User: The target is a DUF4375 domain-containing protein from Flavobacteriaceae.

Target sequence: MENLISKALKKEQNAIIEITKFPDGGAAGYYDLGYILTQIIYRIGENDFYKILKEIPKSERNGFEELIAVGLEYGDNDYNGEMDNKRIETEFPKLFEILNK

Starting nanobody, numbered sequentially along the chain: QVQLQESGGGLVQPGGSLRLSCAASGSIFRIFIMGWYRQAPGKQREQVATITKYGRTNYADSVKGRFTISRDNAKNTVYLQMNSLKPEDTAVYYCNADRPISYRYTEESWGQGTQVTVSS

The two are predicted to dock like this:
């Protein structure tokens, strides 16, 4: 996982796809996977993530919206010790649009 | 705290069907995942099926294609449609709910269980 995160932060498309397919191991692993994905989006920025996502075939985009939604609602992306409670529609509107087109 | 109430268990013949229901009450805000577990006498409790509030499901291999989990978020109720029942499905079925309290901390809640018996 650490190697995949490093590559994803360098905007490598295949690493981002592999993260969305990573075995989650159940409920707790699913929370962590969503959080990892939103951390990557915040670090590289929505616009750069959008450019990567545009190049990913629609057939490979399954699970992206769900994991982003999990990370925004249940993650701690501002490091205040609390869940973010944010919505993809408002926080990442460009990603929401392309994932629902 | 979350309280869970199961219903729909009973006695059926092999090949029959049952539908289990579980209603959540109490501190039901943000229940992320609900599911069904089962425990046969002398065995460990095992996961049968789970469903997230976004609709992602997981099934034990032994029930794939025969059982369907579904969820009504407005009612905070989870259902297990059990088809093509076999004697090996005989167990007490427990409803389970998990809600996050803070990042990495969750509250897990269990129902009392409902008996499912598959016998000729």
């Amino acid at each position: 996982m650490e190697n995949l995160i490093s590559k994803a932060l360098k905007k490598e498309q295949n690493a981002i796809i592999e993260i969305t397919k990573f075995p989650d191991g159940g409920a707790a692993g699913y929370y962590d996977l969503g959080y990892i994905l939103t951390q990557i989006i915040y670090r590289i920025g929505e616009n750069d993530f959008y450019k990567i996502l545009k190049e990913i075939p629609k057939s490979e985009r399954n699970g992206f919206e769900e994991l982003i939604a999990v990370g925004l609602e249940y993650g701690d992306n501002d490091y205040n010790g609390e869940m973010d409670n944010k919505r993809i529609e408002t926080e990442f509107p460009k990603l929401f649009e392309i994932l629902n087109k | 705290q979350v309280q869970l109430q199961e219903s729909g268990g009973g006695l059926v013949q092999p090949g029959g069907s049952l539908r289990l229901s579980c209603a959540a009450s109490g501190s039901i805000f943000r229940i992320f995942i609900m599911g069904w577990y089962r425990q046969a006498p002398g065995k460990q409790r095992e996961q049968v099926a789970t469903i997230t509030k976004y609709g992602r499901t997981n099934y034990a291999d032994s029930v794939k294609g025969r059982f369907t989990i579904s969820r009504d978020n407005a009612k905070n109720t989870v259902y297990l449609q059990m088809n093509s029942l076999k004697p090996e499905d005989t167990a007490v079925y427990y409803c389970n709910a998990d809600r996050p309290i803070s990042y990495r901390y969750t509250e897990e809640s269990w129902g009392q269980g409902t008996q499912v018996t598959v016998s000729s």

All structures and binding outcomes here are model predictions rather than measurements.

What happens if the nanobody's lysine 53 goes to serine and proline 100 to threonine?

Reply: The modelled interface deteriorates, so the starting nanobody remains the working design. Lys53 in CDR2 makes a salt bridge with the target's Glu73 and a hydrogen bond to its Tyr74, while Pro100 in CDR3 rests against target Tyr74 and Met83. The mutant cannot be placed reliably. Serine's short reach or a looser CDR3 could be responsible.

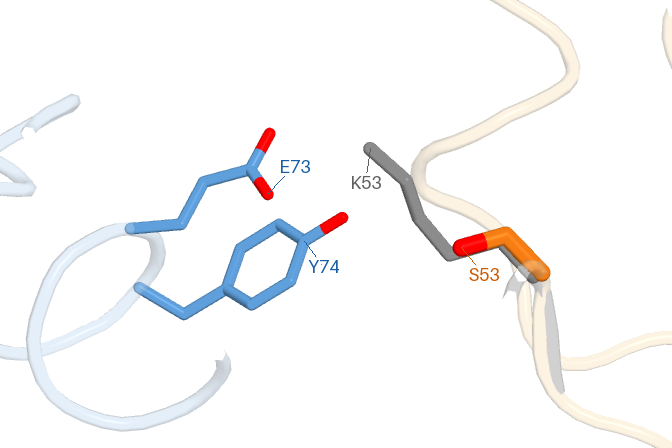
Lysine 53 to serine, overlaid on the earlier pose near target Glu73 and Tyr74, with the old side chain gray, the new one orange and target residues blue. In every panel, a dashed line is a polar contact in that particular model; only those that persist from model to model count as bonds in the text.

User: What about arginine 30 to lysine with phenylalanine 32 to valine, both in CDR1?

Reply: Computed binding goes up, and this becomes the working design. Lys30 gives up arginine's hydrogen bond to target Asn85. Val32 keeps target Tyr31 and Tyr74 but loses the ring's contacts with Tyr30 and Val70. Elsewhere, the binder's Arg56 gains hydrogen bonds to the backbone of target Thr20 and Phe22, its Pro100 trades Met83 for Tyr31, and the Lys53 salt bridge disappears. The binder may be settling differently, though neither mutation can be credited alone.

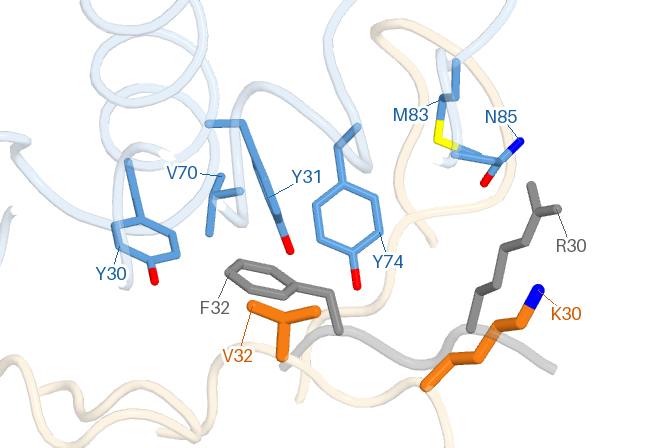
Arginine 30 to lysine and phenylalanine 32 to valine, with target Tyr30, Tyr31, Val70, Tyr74 and Asn85.

User: Suppose valine 32 goes back to phenylalanine, along with aspartate 98 to glycine.

Reply: That mutant is expected to be a much weaker binder, with no dependable pose. Val32 sits against the target's Tyr31 and Tyr74, and Asp98 in CDR3 hydrogen-bonds to the same Tyr31. Glycine cannot make that side-chain bond and adds flexibility, but its effect is mixed with that of the returning ring.

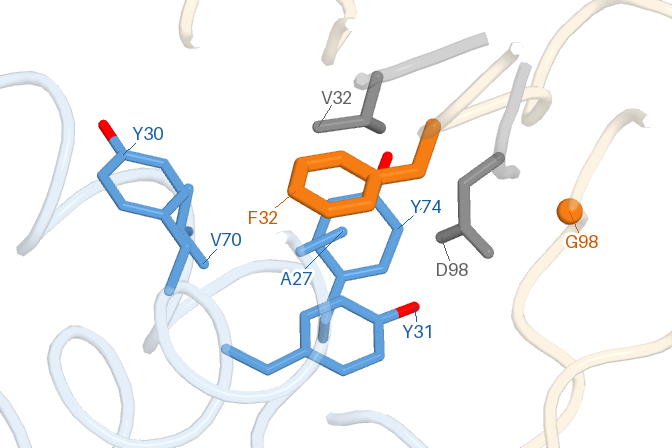
Valine 32 to phenylalanine and aspartate 98 to glycine, near target Tyr30, Tyr31 and Tyr74.

User: And arginine 99 to isoleucine?

Reply: It outperforms the working design in silico and is carried forward. Neither side chain at this CDR3 position touches the target consistently, so the contacts do not explain the gain. An effect on the loop's shape is one possibility.

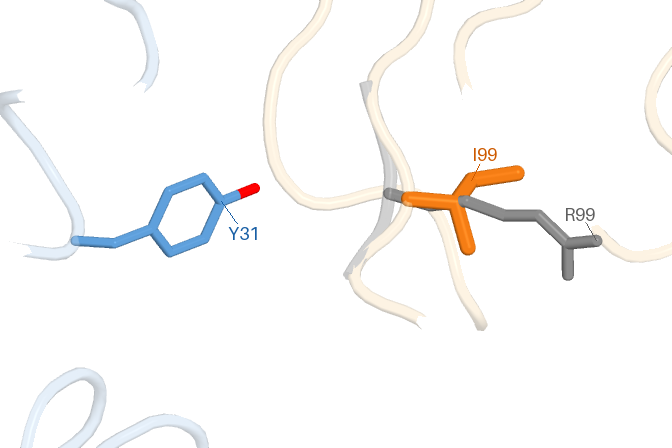
Arginine 99 to isoleucine, shown with target Tyr31.

User: How does valine 32 to phenylalanine fare with isoleucine 33 to serine?

Reply: Computed binding drops sharply, and the model finds no convincing placement. Ile33 in CDR1 lies against target Ala27, Tyr30 and Tyr31, next to Val32. Small, polar serine would cover that nonpolar surface poorly, although the added bulk at position 32 may contribute too.

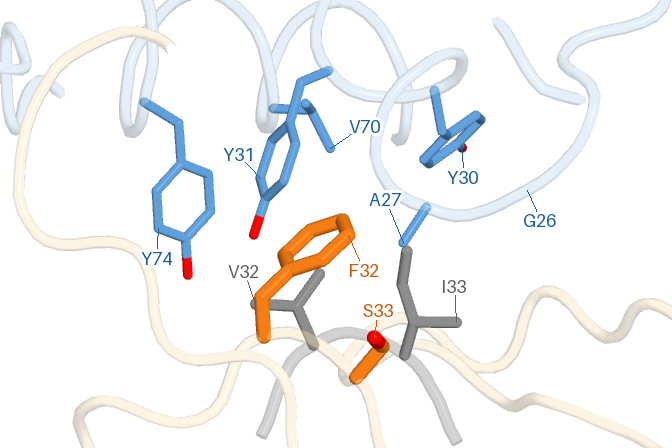
Valine 32 to phenylalanine and isoleucine 33 to serine, beside target Ala27, Tyr30, Tyr31 and Tyr74.

User: What of tyrosine 54 to arginine plus aspartate 98 to glutamate?

Reply: The pair is expected to hurt badly, leaving the pose uncertain. Tyr54 in CDR2 leans on the target's Glu66 and Val70. Arginine might seem suited to that acidic neighbourhood, but it lacks the broad ring, and glutamate's extra carbon could misplace the hydrogen bond from position 98 to target Tyr31.

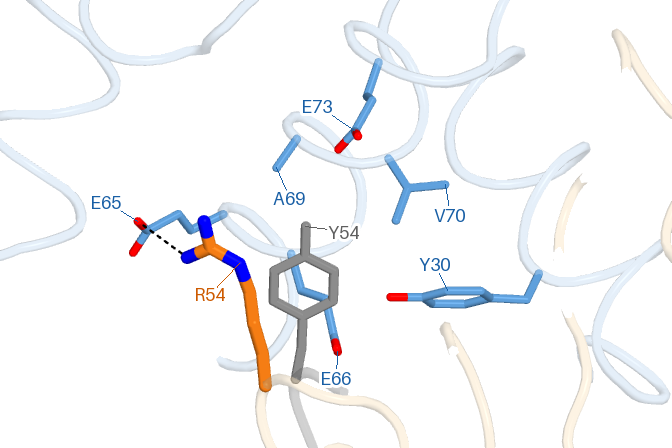
Tyrosine 54 to arginine, among target Glu66, Ala69, Val70 and Glu73.

User: What if threonine 50 and arginine 56 both go to asparagine?

Reply: The modelled interface deteriorates severely, and no trustworthy pose emerges. Both lie in CDR2, where Thr50 touches target Gly26. Arg56 forms a salt bridge with target Asp24, hydrogen-bonds to the backbone of Thr20 and Phe22, and lies along Tyr30 and Glu66. Short, neutral asparagine probably cannot replace that network, though this mutant does not isolate it.

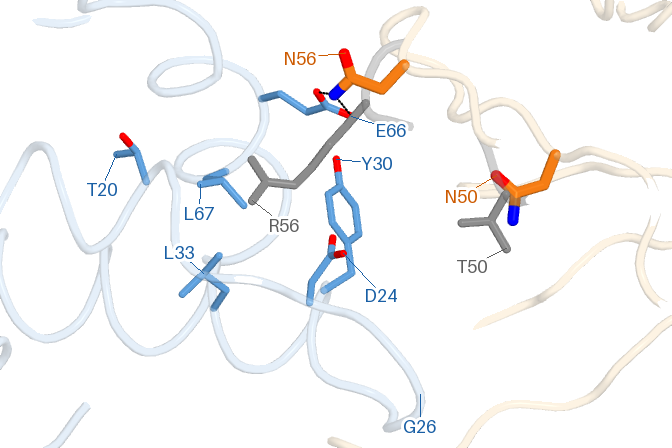
Threonine 50 to asparagine and arginine 56 to asparagine, with target Thr20, Asp24, Gly26, Tyr30 and Glu66.

User: How about isoleucine 33 to glycine and tyrosine 54 to phenylalanine?

Reply: This underperforms by a wide margin in silico, without a reliable binding position. Glycine removes the side chain covering target Ala27, Tyr30 and Tyr31. Phenylalanine keeps the ring that meets Glu66 and Val70 and drops only a hydroxyl. Losing Ile33 looks the likelier cause, but that is an inference.

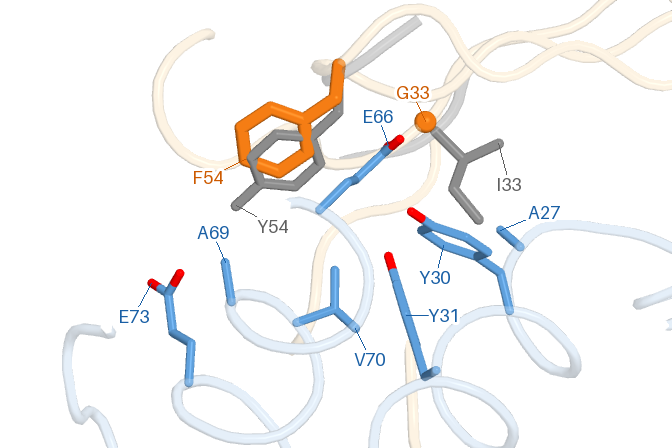
Isoleucine 33 to glycine and tyrosine 54 to phenylalanine, with target Ala27, Tyr30, Tyr31, Glu66 and Val70.

User: What does tyrosine 103 to methionine do?

Reply: Computed binding goes down. Tyr103 in CDR3 lies across a target loop, touching Gly75, Asp76, Gly81 and Glu82. Methionine keeps Gly75 and Asp76 and picks up target Tyr35, but leaves Gly81 and Glu82. A flexible chain may cover this surface less well than a flat ring.

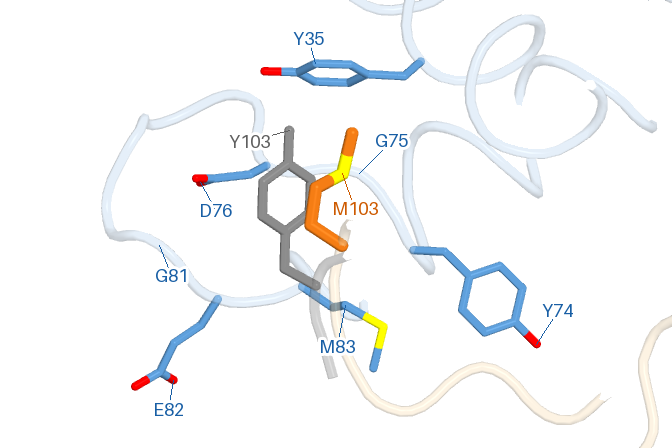
Tyrosine 103 to methionine, near target Tyr35, Gly75, Asp76, Gly81 and Glu82.

User: And arginine 56 to asparagine, paired with isoleucine 101 to leucine?

Reply: A far weaker binder is expected, and its placement is unresolved. Ile101 in CDR3 only grazes target Met83, and leucine is a conservative replacement. Suspicion therefore falls again on losing Arg56, with its salt bridge to target Asp24 and its backbone hydrogen bonds.

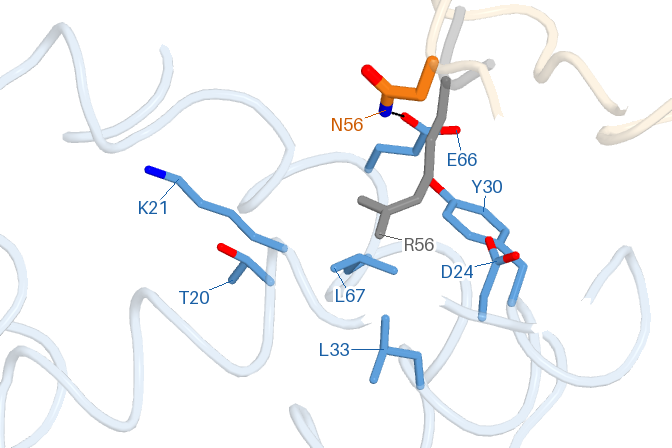
Arginine 56 to asparagine, surrounded by target Thr20, Asp24, Tyr30, Glu66 and Leu67.

User: What about threonine 50 to isoleucine alone?

Reply: It is expected to hurt. Isoleucine still touches target Gly26, but the binder's Asn58 loses that contact, its framework Gln47 loses a hydrogen bond to the Gly25 backbone, and its Arg56 loses the one to Phe22. Although Tyr103 gains target Tyr35, the larger side chain seems to nudge the binder off the glycine-rich loop.

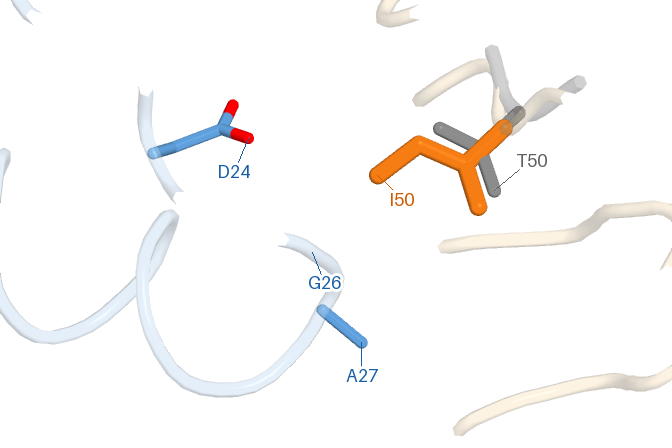
Threonine 50 to isoleucine, beside target Asp24, Gly26 and Ala27.

User: Suppose arginine 56 goes to tyrosine and tyrosine 103 to lysine.

Reply: The modelled interface deteriorates greatly, with no credible pose. Tyrosine at position 56 has bulk but no positive charge for target Asp24. Lysine at 103 offers charge near target Asp76 and Glu82, but removes the ring lying over that loop. With separate patches altered, the blame cannot be divided.

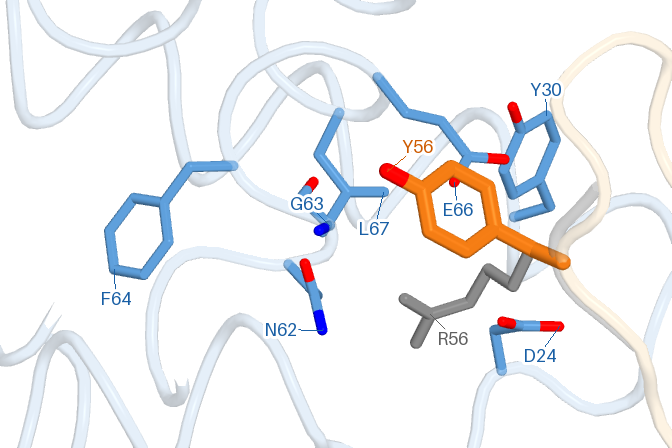
Arginine 56 to tyrosine, overlaid on the earlier pose near target Asp24, Tyr30, Glu66 and Leu67.

User: How do aspartate 98 to valine and tyrosine 103 to phenylalanine do together?

Reply: They underperform the working design in silico. Valine cannot keep aspartate's hydrogen bond to target Tyr31 and only brushes that residue. Phe103 holds target Gly75 and Asp76 while exchanging Gly81 and Glu82 for Tyr35. This mutant alone cannot show which change matters.

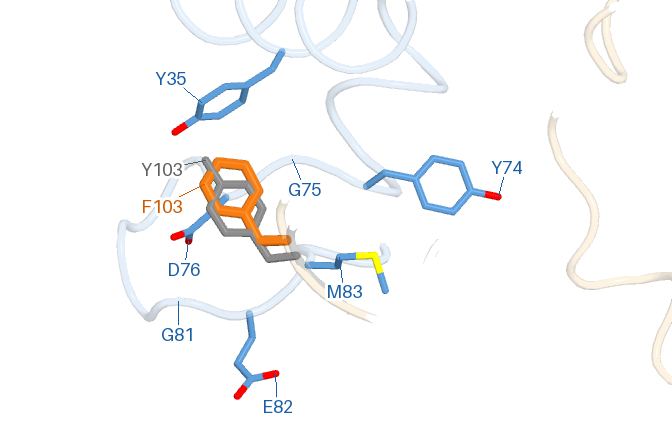
Tyrosine 103 to phenylalanine, with target Tyr35, Gly75, Asp76, Gly81 and Glu82.

User: What happens with serine 102 to phenylalanine?

Reply: Computed binding falls steeply, and the model cannot settle on a pose. Ser102 in CDR3 has just a glancing contact with target Met83, so lost contacts explain little. A large ring may crowd the target or distort the loop.

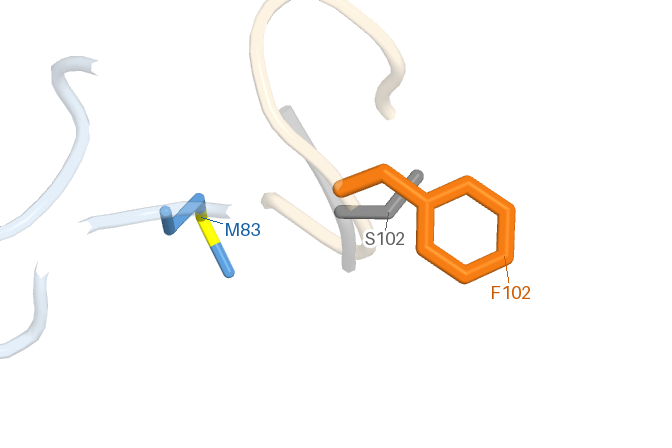
Serine 102 to phenylalanine, next to target Met83.

User: And asparagine 58 to leucine?

Reply: The mutant is expected to be a weaker binder. Asn58 in CDR2 hydrogen-bonds to target Asp24 and fits against Gly25 and Gly26, whereas leucine merely skims them. The binder's Gln47 and Thr50 also lose their hold on these glycines, and Tyr103 shifts from target Gly81 toward Tyr35. This loop appears to need a polar partner here.

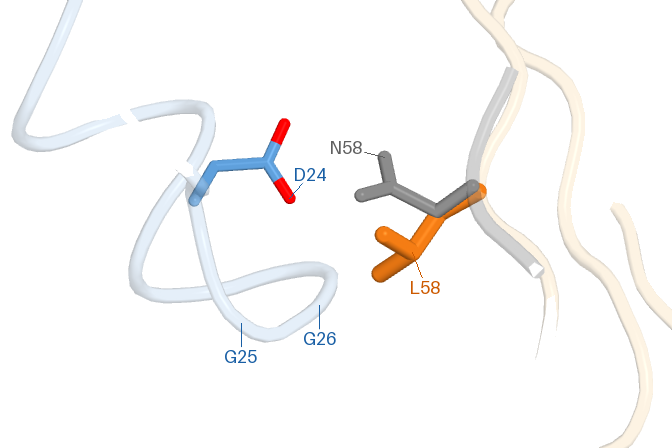
Asparagine 58 to leucine, facing target Asp24, Gly25 and Gly26.

User: What about threonine 52 to isoleucine?

Reply: That is expected to hurt greatly, and no well-defined pose remains. Thr52 in CDR2 rests on target Tyr30 and hydrogen-bonds to Glu66. Isoleucine is similarly branched but larger and without a hydroxyl, so it probably crowds the site and deprives the carboxylate of a partner.

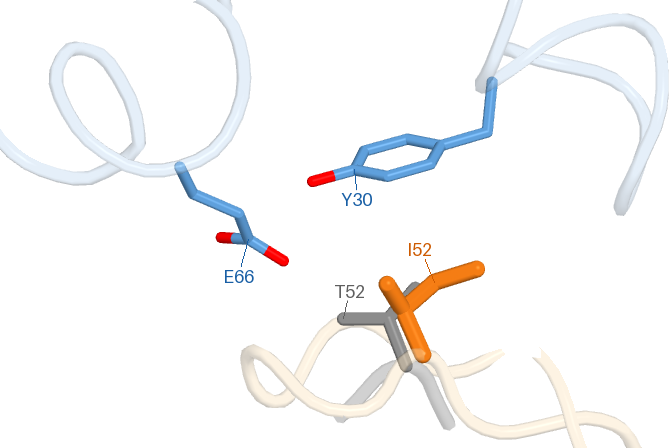
Threonine 52 to isoleucine, with target Tyr30 and Glu66.

User: How does tyrosine 103 to phenylalanine fare by itself?

Reply: The modelled interface improves, and this becomes the working design. Phe103 keeps target Gly75 and Asp76, leaves Gly81 and Glu82, and meets Tyr35. Methionine reaches the same residues yet underperforms, which suggests the ring itself matters and the hydroxyl is dispensable. The result also points to Val98 as the liability in the earlier pair.

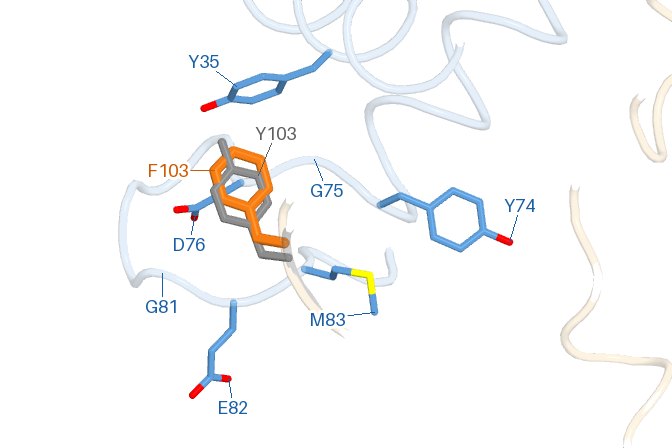
Tyrosine 103 to phenylalanine, among target Tyr35, Gly75, Asp76, Gly81 and Glu82.

User: What if valine 32 goes to tryptophan?

Reply: Computed binding goes down. In the working design, Val32 touches target Tyr30, Tyr31 and Tyr74. Tryptophan keeps Tyr30 and Tyr31 and reaches Val70 and Glu73, but loses Tyr74. The binder's Lys53 also loses its hydrogen bond to Tyr74, and its Tyr54 lets go of Val70, so the big ring seems to displace useful neighbours.

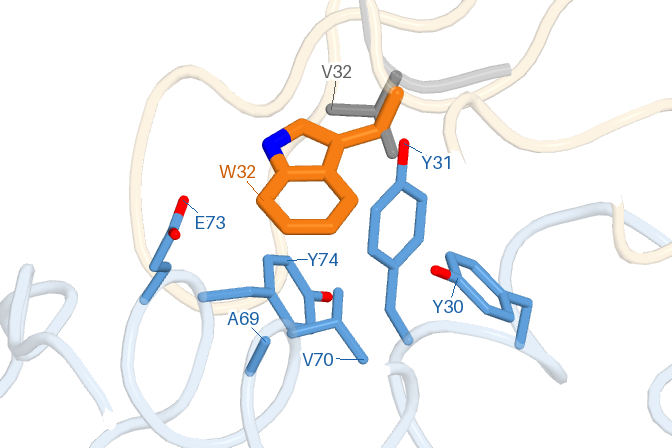
Valine 32 to tryptophan, among target Tyr30, Tyr31, Val70, Glu73 and Tyr74.

User: And aspartate 98 to asparagine with threonine 106 to glutamine?

Reply: This mutant outperforms the working design in silico and replaces it. Asn98 preserves the hydrogen bond to target Tyr31 and now also nestles against it. Gln106, also in CDR3, keeps Tyr31 and extends to target Ala28. Shedding a negative charge near an acidic target may help, as may the longer reach, but the two are not separated.

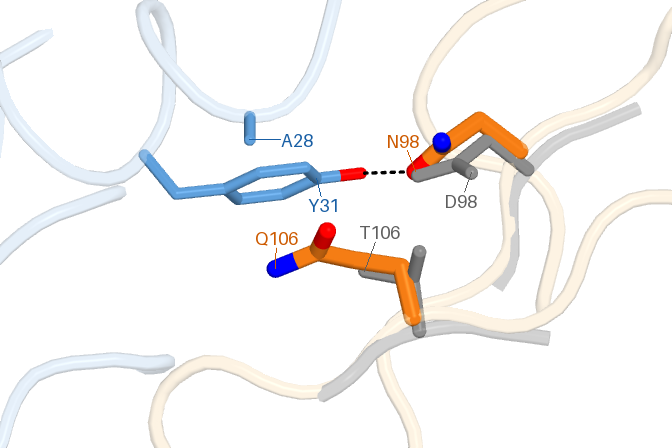
Aspartate 98 to asparagine and threonine 106 to glutamine, beside target Ala28 and Tyr31.

User: Which design is best overall?

Reply: That latest mutant, which carries Lys30, Val32, Asn98, Ile99, Phe103 and Gln106. It is expected to be a much stronger binder than the start, and its interface is modelled with confidence.

Final sequence: QVQLQESGGGLVQPGGSLRLSCAASGSIFKIVIMGWYRQAPGKQREQVATITKYGRTNYADSVKGRFTISRDNAKNTVYLQMNSLKPEDTAVYYCNANIPISFRYQEESWGQGTQVTVSS

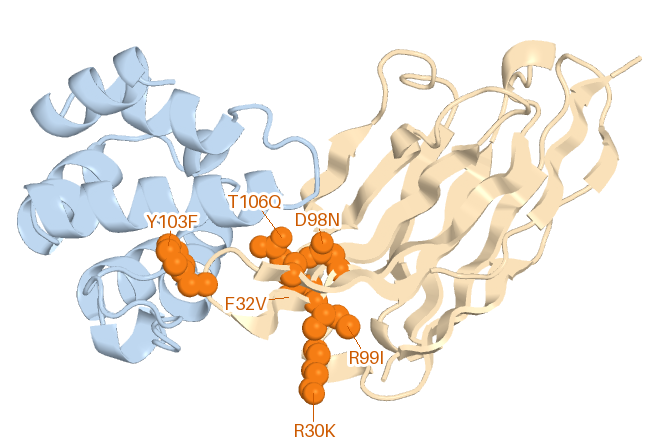
The final complex, with the target pale blue, the binder pale orange and side chains that differ from the start as orange spheres.

User: What does this target want from a binder?

Reply: The predictions favor close, compact packing on the target's Tyr30, Tyr31 and Tyr74, supplied by the binder's Val32, Ile33 and Pro100. Around target Tyr31 they favor a short hydrogen-bonding side chain at 98, with Asn98 and Gln106 the best pairing tried. Position 103 does best with a plain aromatic ring against target Tyr35, Gly75 and Asp76.

In CDR2, they favor polar partners for the target's acids and exposed backbone: long, positive Arg56 for Asp24, Thr20 and Phe22, the Thr52 hydroxyl for Glu66, and the Asn58 amide for Asp24. The binder's Gln47 and Thr50 hold the target's glycine loop, while its Lys53 and Tyr54 meet target Tyr74 and Val70.

The predictions argue against tryptophan at 32, phenylalanine at 102, and nonpolar replacements at 50, 52, 58 or 98. Every mutant that shrinks Ile33 or replaces Arg56 also fares far worse, though always alongside another mutation.